The target is a response regulator from Marispirochaeta aestuarii.

Target sequence: MRKAIVCVDDEAILLMGMKAVLEWAFGERFIYRTVCNALEVSGLLEGLQEKGIEIALLVTDLNMPDMRGDVLLEKIWEQNFRIPAIVVTGEADLYQTKLLVKKGIVKAVIKKPWKNMDFISTLRLFLEE

Starting minibinder sequence: MTIPEVREALLEGIEIVATPGKVLTDEDVALLDRIERNSPKNASLQSLISLLKGVAAVQKARQ

This is the structural model for those sequences.
């Protein structure tokens, strides 16, 4: 069963671009899902779990209007989801992110703007590819 | 570029990456450079443009 990569960001064009690039880089090895509203993430994760689909990585923006990415990650952790997470943000040293890294919830923080292929290179490290 | 033009150009740039087997041209690369120069200075947009340019460069070099 292929594992899923879930991307969360309130900007639809960024999600479209990230999905396209991930498909280019990793191909059919993963199932790719995008979520534009952080409030819908739990439902997506539950649906994937019900289908027996393991989630290899969750990539989330930090600054989102309805729920911040750090709040999202804490919430799904409390719901007993144990999903490796990467935070993408313009603010690399936020206190809340550091706490989530210490807890093992966040594996890496990628600061925007990034150069060229840095996004893909970072994800590859955690996908063991 | 106007805001609608930037959005349309980004969708075109994404299509370049999303189209399997597409043979990239110098015009495709120039499009991405033009989007970069003319887009608002937004960290998310600049990150996306940089990523698309990186992918296009790798893909073109492999042709």
């Amino acid at each position: 069963m292929r594992k899923a990569i879930v991307c969360v960001d309130d900007e639809a064009i960024l999600l479209m671009g990230m999905k396209a690039v991930l498909e280019w880089a990793f191909g059919e090895r993963f199932i790719y899902r995008t979520v534009c509203n952080a409030l819908e993430v739990s439902g997506l994760l539950e649906g994937l779990q019900e289908k027996g689909i393991e989630i290899a990585l969750l990539v989330t923006d930090l600054n989102m209007p309805d729920m911040r990415g750090d709040v999202l990650l804490e919430k799904i952790w409390e719901q007993n989801f144990r999903i490796p997470a990467i935070v993408v943000t313009g603010e690399a040293d936020l206190y809340q992110t550091k706490l989530l890294v210490k807890k093992g919830i966040v594996k890496a923080v990628i600061k925007k703007p990034w150069k060229n292929m840095d996004f893909i290179s970072t994800l590859r490290l955690f996908l063991e590819e | 570029m106007t805001i609608p033009e930037v959005r349309e150009a980004l969708l075109e740039g994404i299509e370049i990456v999303a189209t399997p087997g597409k043979v990239l041209t110098d015009e495709d690369v120039a499009l991405l450079d033009r989007i970069e120069r003319n887009s608002p200075k937004n960290a998310s947009l600049q990150s996306l443009i940089s990523l698309l340019k990186g992918v296009a460069a790798v893909q073109k070099a492999r042709q």

None of these binders was made or assayed, and every structure and outcome below is a computed prediction.

## Variant 1: Lys41Asn and Ala43Glu

Swapping Lys41Asn and Ala43Glu into the binder gave a large predicted gain over the starting design. Position 41, in a loop, had no steady contact with the target as either residue. On helix 3, Ala43 had rested against target Lys112, and the longer glutamate reached Pro113 as well. Nearby, binder Ser44 met target Glu11, binder Gln46 met target Pro113, and binder Ser50 gained a hydrogen bond to the backbone of target Trp114, although some hydrophobic contacts elsewhere were lost.

An acidic side chain plausibly suits the neighborhood of a lysine, but no salt bridge was seen, and neither swap was tried alone. Both were carried forward in the incumbent, the best design so far.

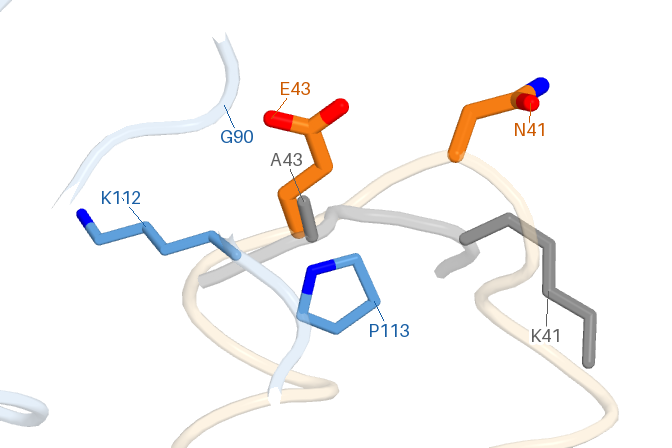
Ala43Glu and Lys41Asn are shown with target Gly90, Lys112 and Pro113, with old side chains in gray, new ones in orange and target residues in blue. The close-ups each come from a single predicted structure, whose polar contacts are dashed; some don't hold up in repeat predictions, and the text doesn't count them.

## Variant 2: Gln59Ala

With Gln59Ala, predicted affinity fell far below the incumbent's. Gln59, late in binder helix 3, had only grazed target Trp24, whereas alanine settled against it. Further along the helix, binder Ser44, Gln46 and Ser50 lost their packing with target Glu11, Pro113 and Trp114, respectively. Helix 1 picked up contacts, including a salt bridge from binder Arg7 to target Glu11, so the binder may have shifted at the expense of helix 3.

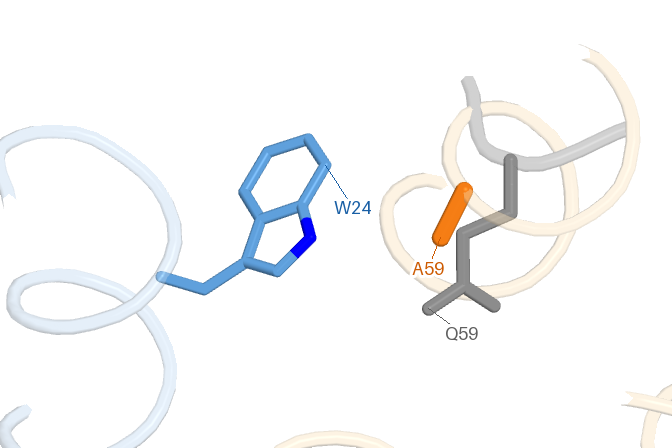
Gln59Ala is shown beside target Trp24.

## Variant 3: Gln59Ile

Gln59Ile made the modelled interaction weaker. Isoleucine also lay against target Trp24, and again binder Ser44 and Gln46 came away from target Glu11 and Pro113. Binder Ser50 lost its hydrogen bond to the backbone of target Trp114. Both nonpolar replacements suggest that closer contact at this end of helix 3 can cost contacts at the other, and Gln59 stayed.

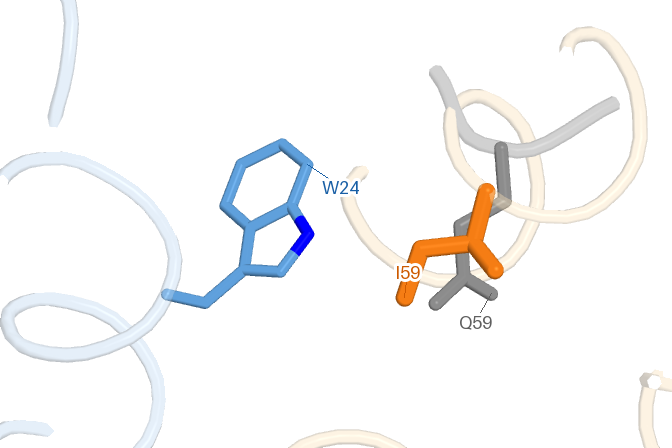
Gln59Ile is shown with target Trp24.

## Variant 4: Gln46Met and Val55Ile

The binder carrying Gln46Met and Val55Ile, both on helix 3, was predicted to bind more weakly than the incumbent. Methionine touched target Pro113 as glutamine had. Isoleucine kept valine's contacts with target Val21 and Trp24 and extended to Met117. These contacts do not explain the loss, and neither swap was kept.

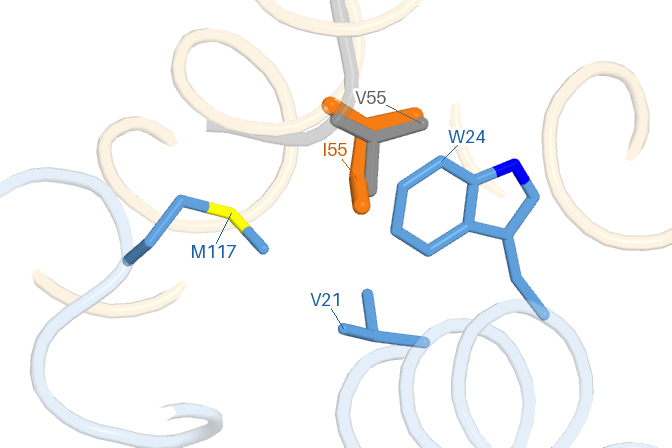
Val55Ile is shown among target Val21, Trp24 and Met117.

## Variant 5: Ile14Phe and Glu43Asp

Pairing Ile14Phe with Glu43Asp brought a large predicted loss. On binder helix 1, Ile14 had covered target Met16 and Gly17, and the phenyl ring spread onto Ile13 and Ala20 too. Aspartate at 43 retained the contacts with target Lys112 and Pro113. However, binder Leu11 left target Ile13, and binder Ser44 traded its hydrogen bond with target Lys112 for one with Glu11. The bulkier ring, the shorter acid or both could have been responsible.

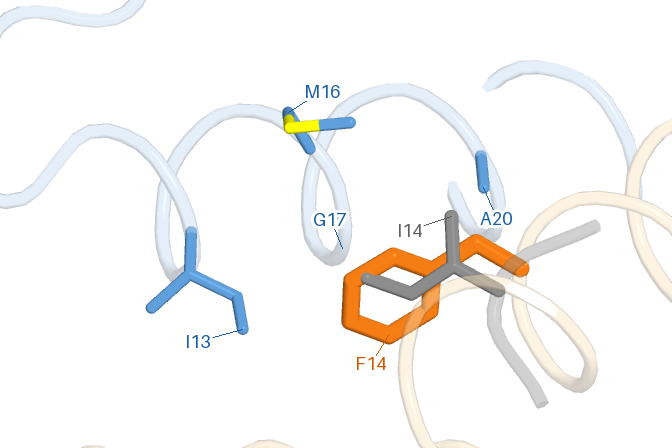
Ile14Phe is shown with target Ile13, Met16, Gly17 and Ala20.

## Variant 6: Ser47Leu and Val55Glu

Ser47Leu and Val55Glu together made the modelled interaction far weaker. The binder could no longer be placed reliably on the target, so only the old contacts offer clues. On helix 3, Ser47 had sat against target Trp114 and made a backbone hydrogen bond with it, while binder Val55 had lain on target Val21 and Trp24. Leucine may have crowded the first site, and glutamate would have brought a charge to the nonpolar second one.

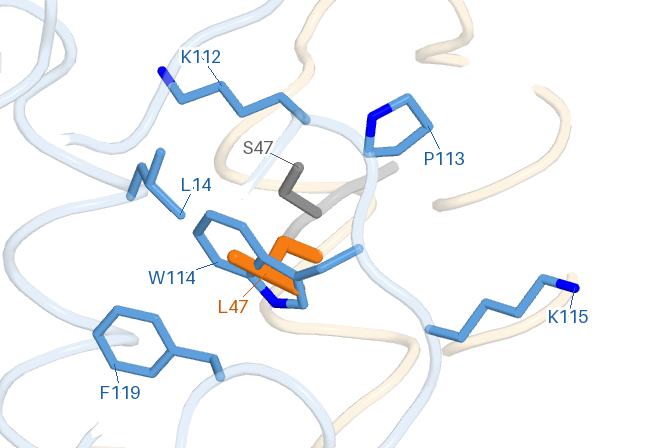
Ser47Leu is laid onto the incumbent's pose, near target Leu14, Lys112, Pro113, Trp114, Lys115 and Phe119.

## Variant 7: Ile14Met

Predicted affinity fell sharply with Ile14Met alone. Methionine kept the contacts with target Met16 and Gly17 and added Ile13, while binder Leu11 lost its hold on that same isoleucine. Binder Ser44 went from packing against target Glu11 to hydrogen bonding with it. The phenylalanine variant had shown these changes too, which suggests that a longer side chain at 14 competes with Leu11 and unsettles the fit. Ile14 was retained.

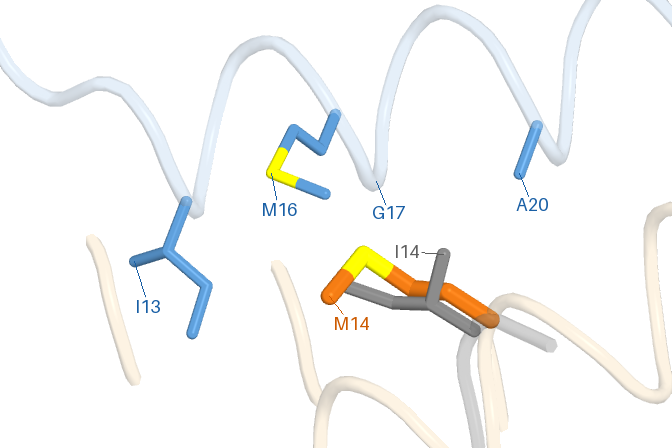
Ile14Met is shown alongside target Ile13, Met16, Gly17 and Ala20.

## Variant 8: Ser44Asn

With Ser44Asn, the binder was predicted to bind more tightly. Early in helix 3, serine had touched target Glu11 and hydrogen bonded to target Lys112. Asparagine preserved both interactions and also reached target Leu14, with no contacts lost elsewhere. Its neutral amide probably supplied a little more reach while still suiting a site between charged residues. This design became the incumbent, carrying Asn41, Glu43 and Asn44.

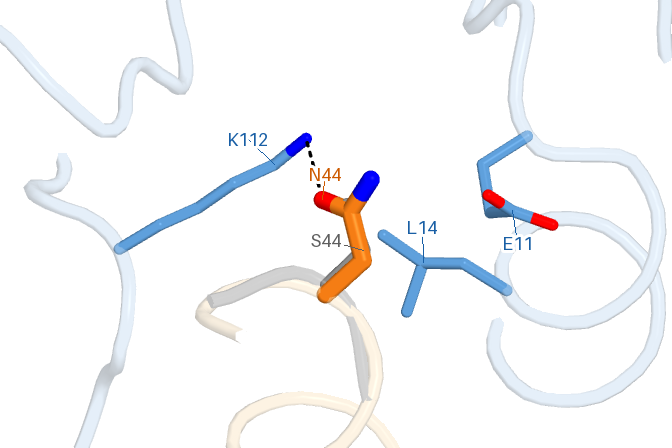
Ser44Asn is shown with target Glu11, Leu14 and Lys112.

## Variant 9: Ala18Ser and Gly54Tyr

Ala18Ser with Gly54Tyr produced a large predicted loss against the new incumbent. Position 18, on binder helix 1, only brushed target Ala20 before and after. On helix 3, Gly54 had scarcely met target Asn116 and Met117, whereas tyrosine pressed against target Trp24, Met117 and Ile120. Meanwhile binder Val17 lost target Ala20, Val21 and Trp24, although earlier parts of helix 1 gained contacts. The large ring may have levered Val17 off its hydrophobic patch.

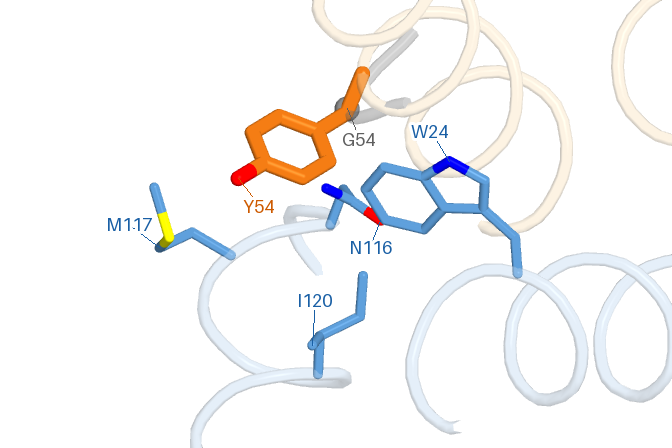
Gly54Tyr is shown among target Trp24, Asn116, Met117 and Ile120.

## Variant 10: Ser47Glu and Ser50Gln

The swaps Ser47Glu and Ser50Gln lowered predicted affinity greatly, and no trustworthy bound arrangement emerged. In the incumbent, both helix 3 serines lay against target Trp114, and Ser50 also touched target Lys115 and hydrogen bonded to the backbone of Trp114 and Asn116. A serine hydroxyl makes such bonds close to its own main chain. Longer side chains, even polar ones, might hold the helix too far from this target loop.

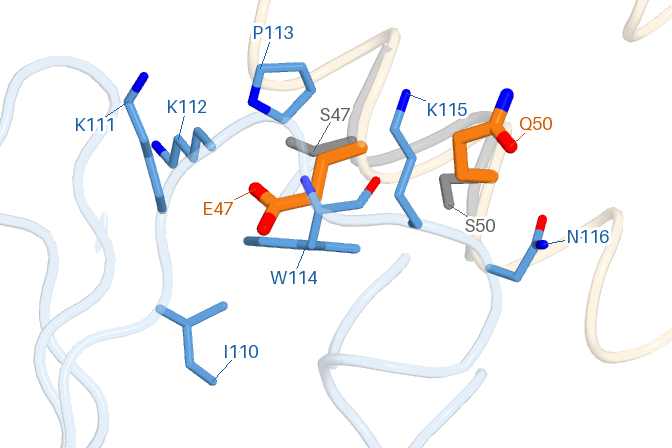
Ser47Glu and Ser50Gln are laid onto the incumbent's pose, beside the target stretch from Ile110 to Asn116.

## Variant 11: Leu48Glu and Leu51Ile

After Leu48Glu and Leu51Ile, the modelled interaction became much weaker, and the binder's placement was uncertain. Both leucines belonged to helix 3, where Leu48 had contacted target Ile13 and Leu51 had nestled among target Met18, Val21, Trp114 and Phe119. Taking a carboxylate out of water is costly, which makes Glu48 a likely culprit. Isoleucine branches closer to the backbone than leucine and may also have fitted poorly, but the effects were not separated.

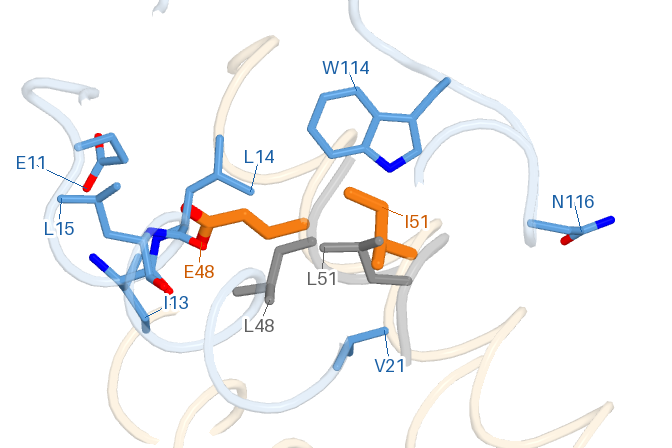
Leu48Glu and Leu51Ile are laid onto the incumbent's pose, with target residues including Ile13, Leu14, Val21 and Trp114.

## Variant 12: Asn44Glu and Ser50Asp

The combination of Asn44Glu and Ser50Asp was predicted to bind far more weakly. Glutamate kept contact with target Leu14 and formed a salt bridge with Lys112, where asparagine had made a hydrogen bond, but it also came close to the target's acidic Asp9 and Asp61. Repulsion there may have offset the attraction.

Binder Asp50 only skimmed target Trp114, Lys115 and Asn116, and the serine's hydrogen bonds to the backbone were gone. Unlike a hydroxyl, a carboxylate cannot donate a hydrogen bond, which offers a second possible cause.

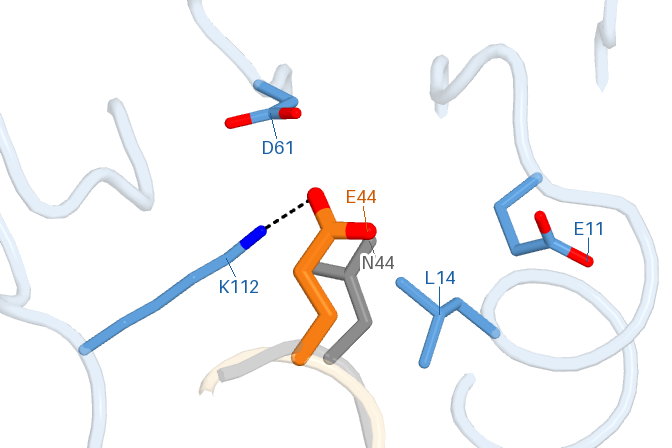
Asn44Glu is shown with target Glu11, Leu14, Asp61 and Lys112.

## Variant 13: Leu11Met and Gln59Arg

Leu11Met plus Gln59Arg led to a steep fall in predicted affinity. On binder helix 1, Leu11 had spanned target Ile13 and Met16, but methionine held only Ile13. Arginine leaned on target Trp24 more than glutamine had, and binder Val17 lost its contacts with target Ala20, Val21 and Trp24. New contacts, including a salt bridge between binder Arg7 and target Glu11, apparently did not make up for the lost hydrophobic packing.

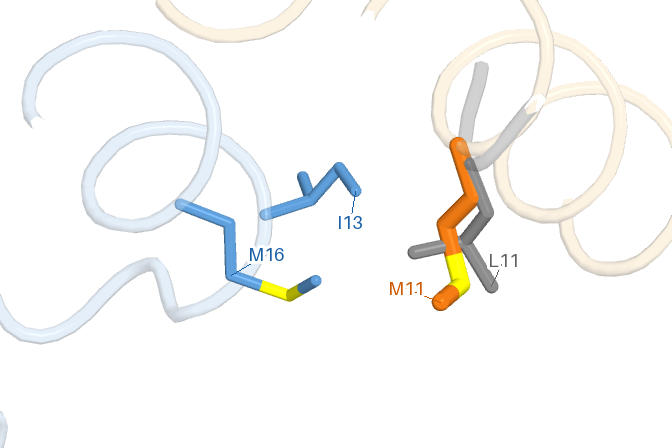
Leu11Met is shown beside target Ile13 and Met16.

## Variant 14: Glu43Lys and Leu51Glu

Introducing Glu43Lys and Leu51Glu caused a large predicted loss and left no dependable model of the complex. Binder Glu43 had rested on target Gly90, Lys112 and Pro113, so a lysine there could have faced a like charge. Glutamate at 51 would have put a charge into the hydrophobic pocket formed by target Met18, Val21, Trp114 and Phe119. Either change might have been enough.

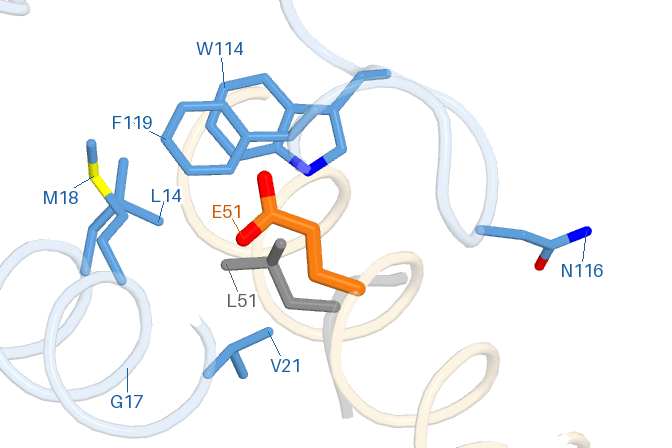
Leu51Glu is laid onto the incumbent's pose, with target residues including Met18, Val21, Trp114 and Phe119.

## Variant 15: Ser47Ile and Ser50Gln

With Ser47Ile and Ser50Gln, the binder was predicted to bind much more weakly. Isoleucine packed against target Leu14 and Trp114 but lacked the backbone hydrogen bond seen with Ser47. Glutamine still touched target Trp114, without Ser50's bonds to the loop backbone. Binder Asn44 also lost its hydrogen bond to target Lys112, and binder Gln46 left target Pro113. Added bulk seems to have been a poor substitute for this close polar network.

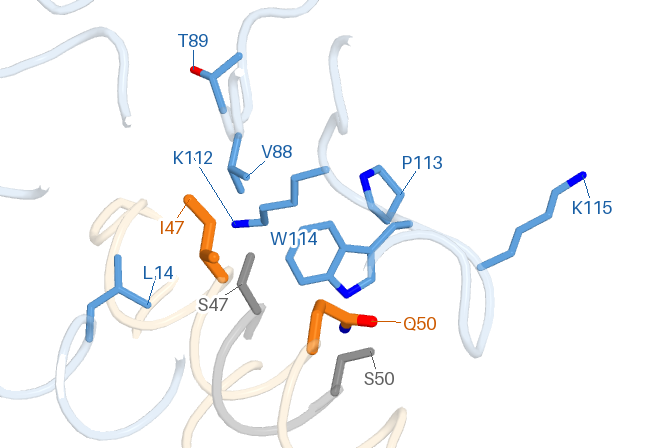
Ser47Ile and Ser50Gln are shown with target residues including Leu14, Lys112, Pro113, Trp114 and Lys115.

## Variant 16: Gly54Ser

Gly54Ser on its own weakened the modelled interaction greatly. Serine made firmer contact than glycine with target Asn116 and Met117. Although binder Ser47 gained a hydrogen bond to the backbone of target Trp114, binder Ser50 lost its own, and binder Gln46 and Leu10 parted from target Pro113 and Ile13, respectively. Together with the tyrosine variant, this suggests that a side chain at 54 is hard to accommodate without moving the binder. The incumbent stood.

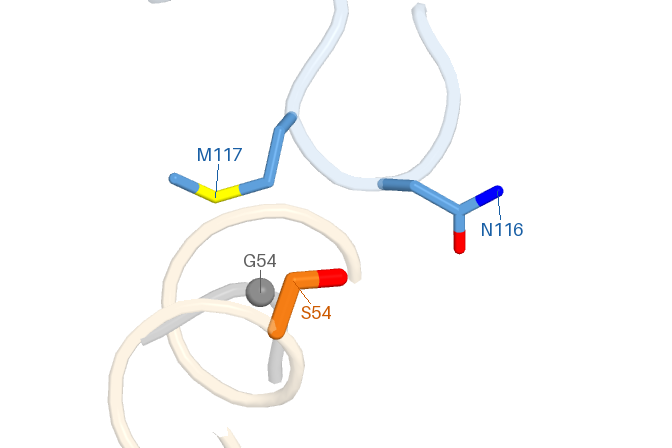
Gly54Ser is shown next to target Asn116 and Met117.

## The final design and what the target favors

The best design overall was variant 8, which carried Lys41Asn, Ala43Glu and Ser44Asn and was predicted to bind far more tightly than the start, with a confidently modelled interface.

Final sequence: MTIPEVREALLEGIEIVATPGKVLTDEDVALLDRIERNSPNNENLQSLISLLKGVAAVQKARQ

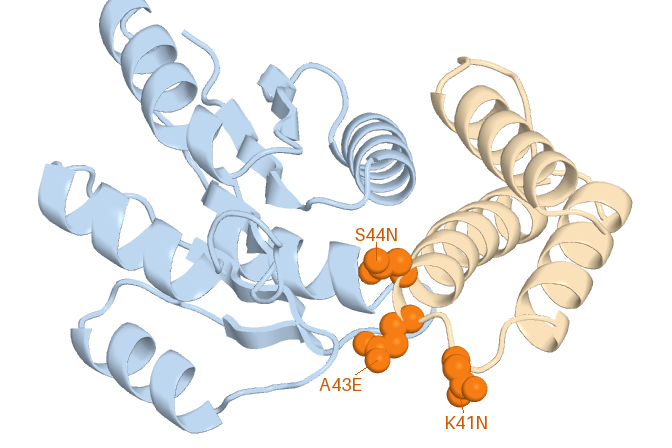
The whole final complex is shown with the target in pale blue, the binder in pale orange and the side chains that differ from the start as orange spheres.

The predictions favored an aliphatic binder face against the target's hydrophobic surface. On helix 1, Leu10, Leu11, Ile14 and Val17 covered the target helix from Ile13 to Trp24. On helix 3, Leu48, Val55 and Val58 joined them, and Leu51 filled the pocket beside target Trp114 and Phe119. Every variant with glutamate at binder position 48, 51 or 55 lost its reliable placement, though each carried a second swap.

Along the target loop from Lys112 to Asn116, the predictions favored polar binder residues of particular lengths: glutamate at 43 (introduced together with Asn41), neutral asparagine at 44, glutamine at 46, and small, hydrogen-bonding serines at 47 and 50. Of these, only Asn44 was isolated by a single swap.

They argued against longer residues at binder position 14, a side chain at 54 and the replacements tried for Gln59. Each of these added contact locally while contacts elsewhere were lost, so the predictions favored extra reach only where the rest of the fit largely held.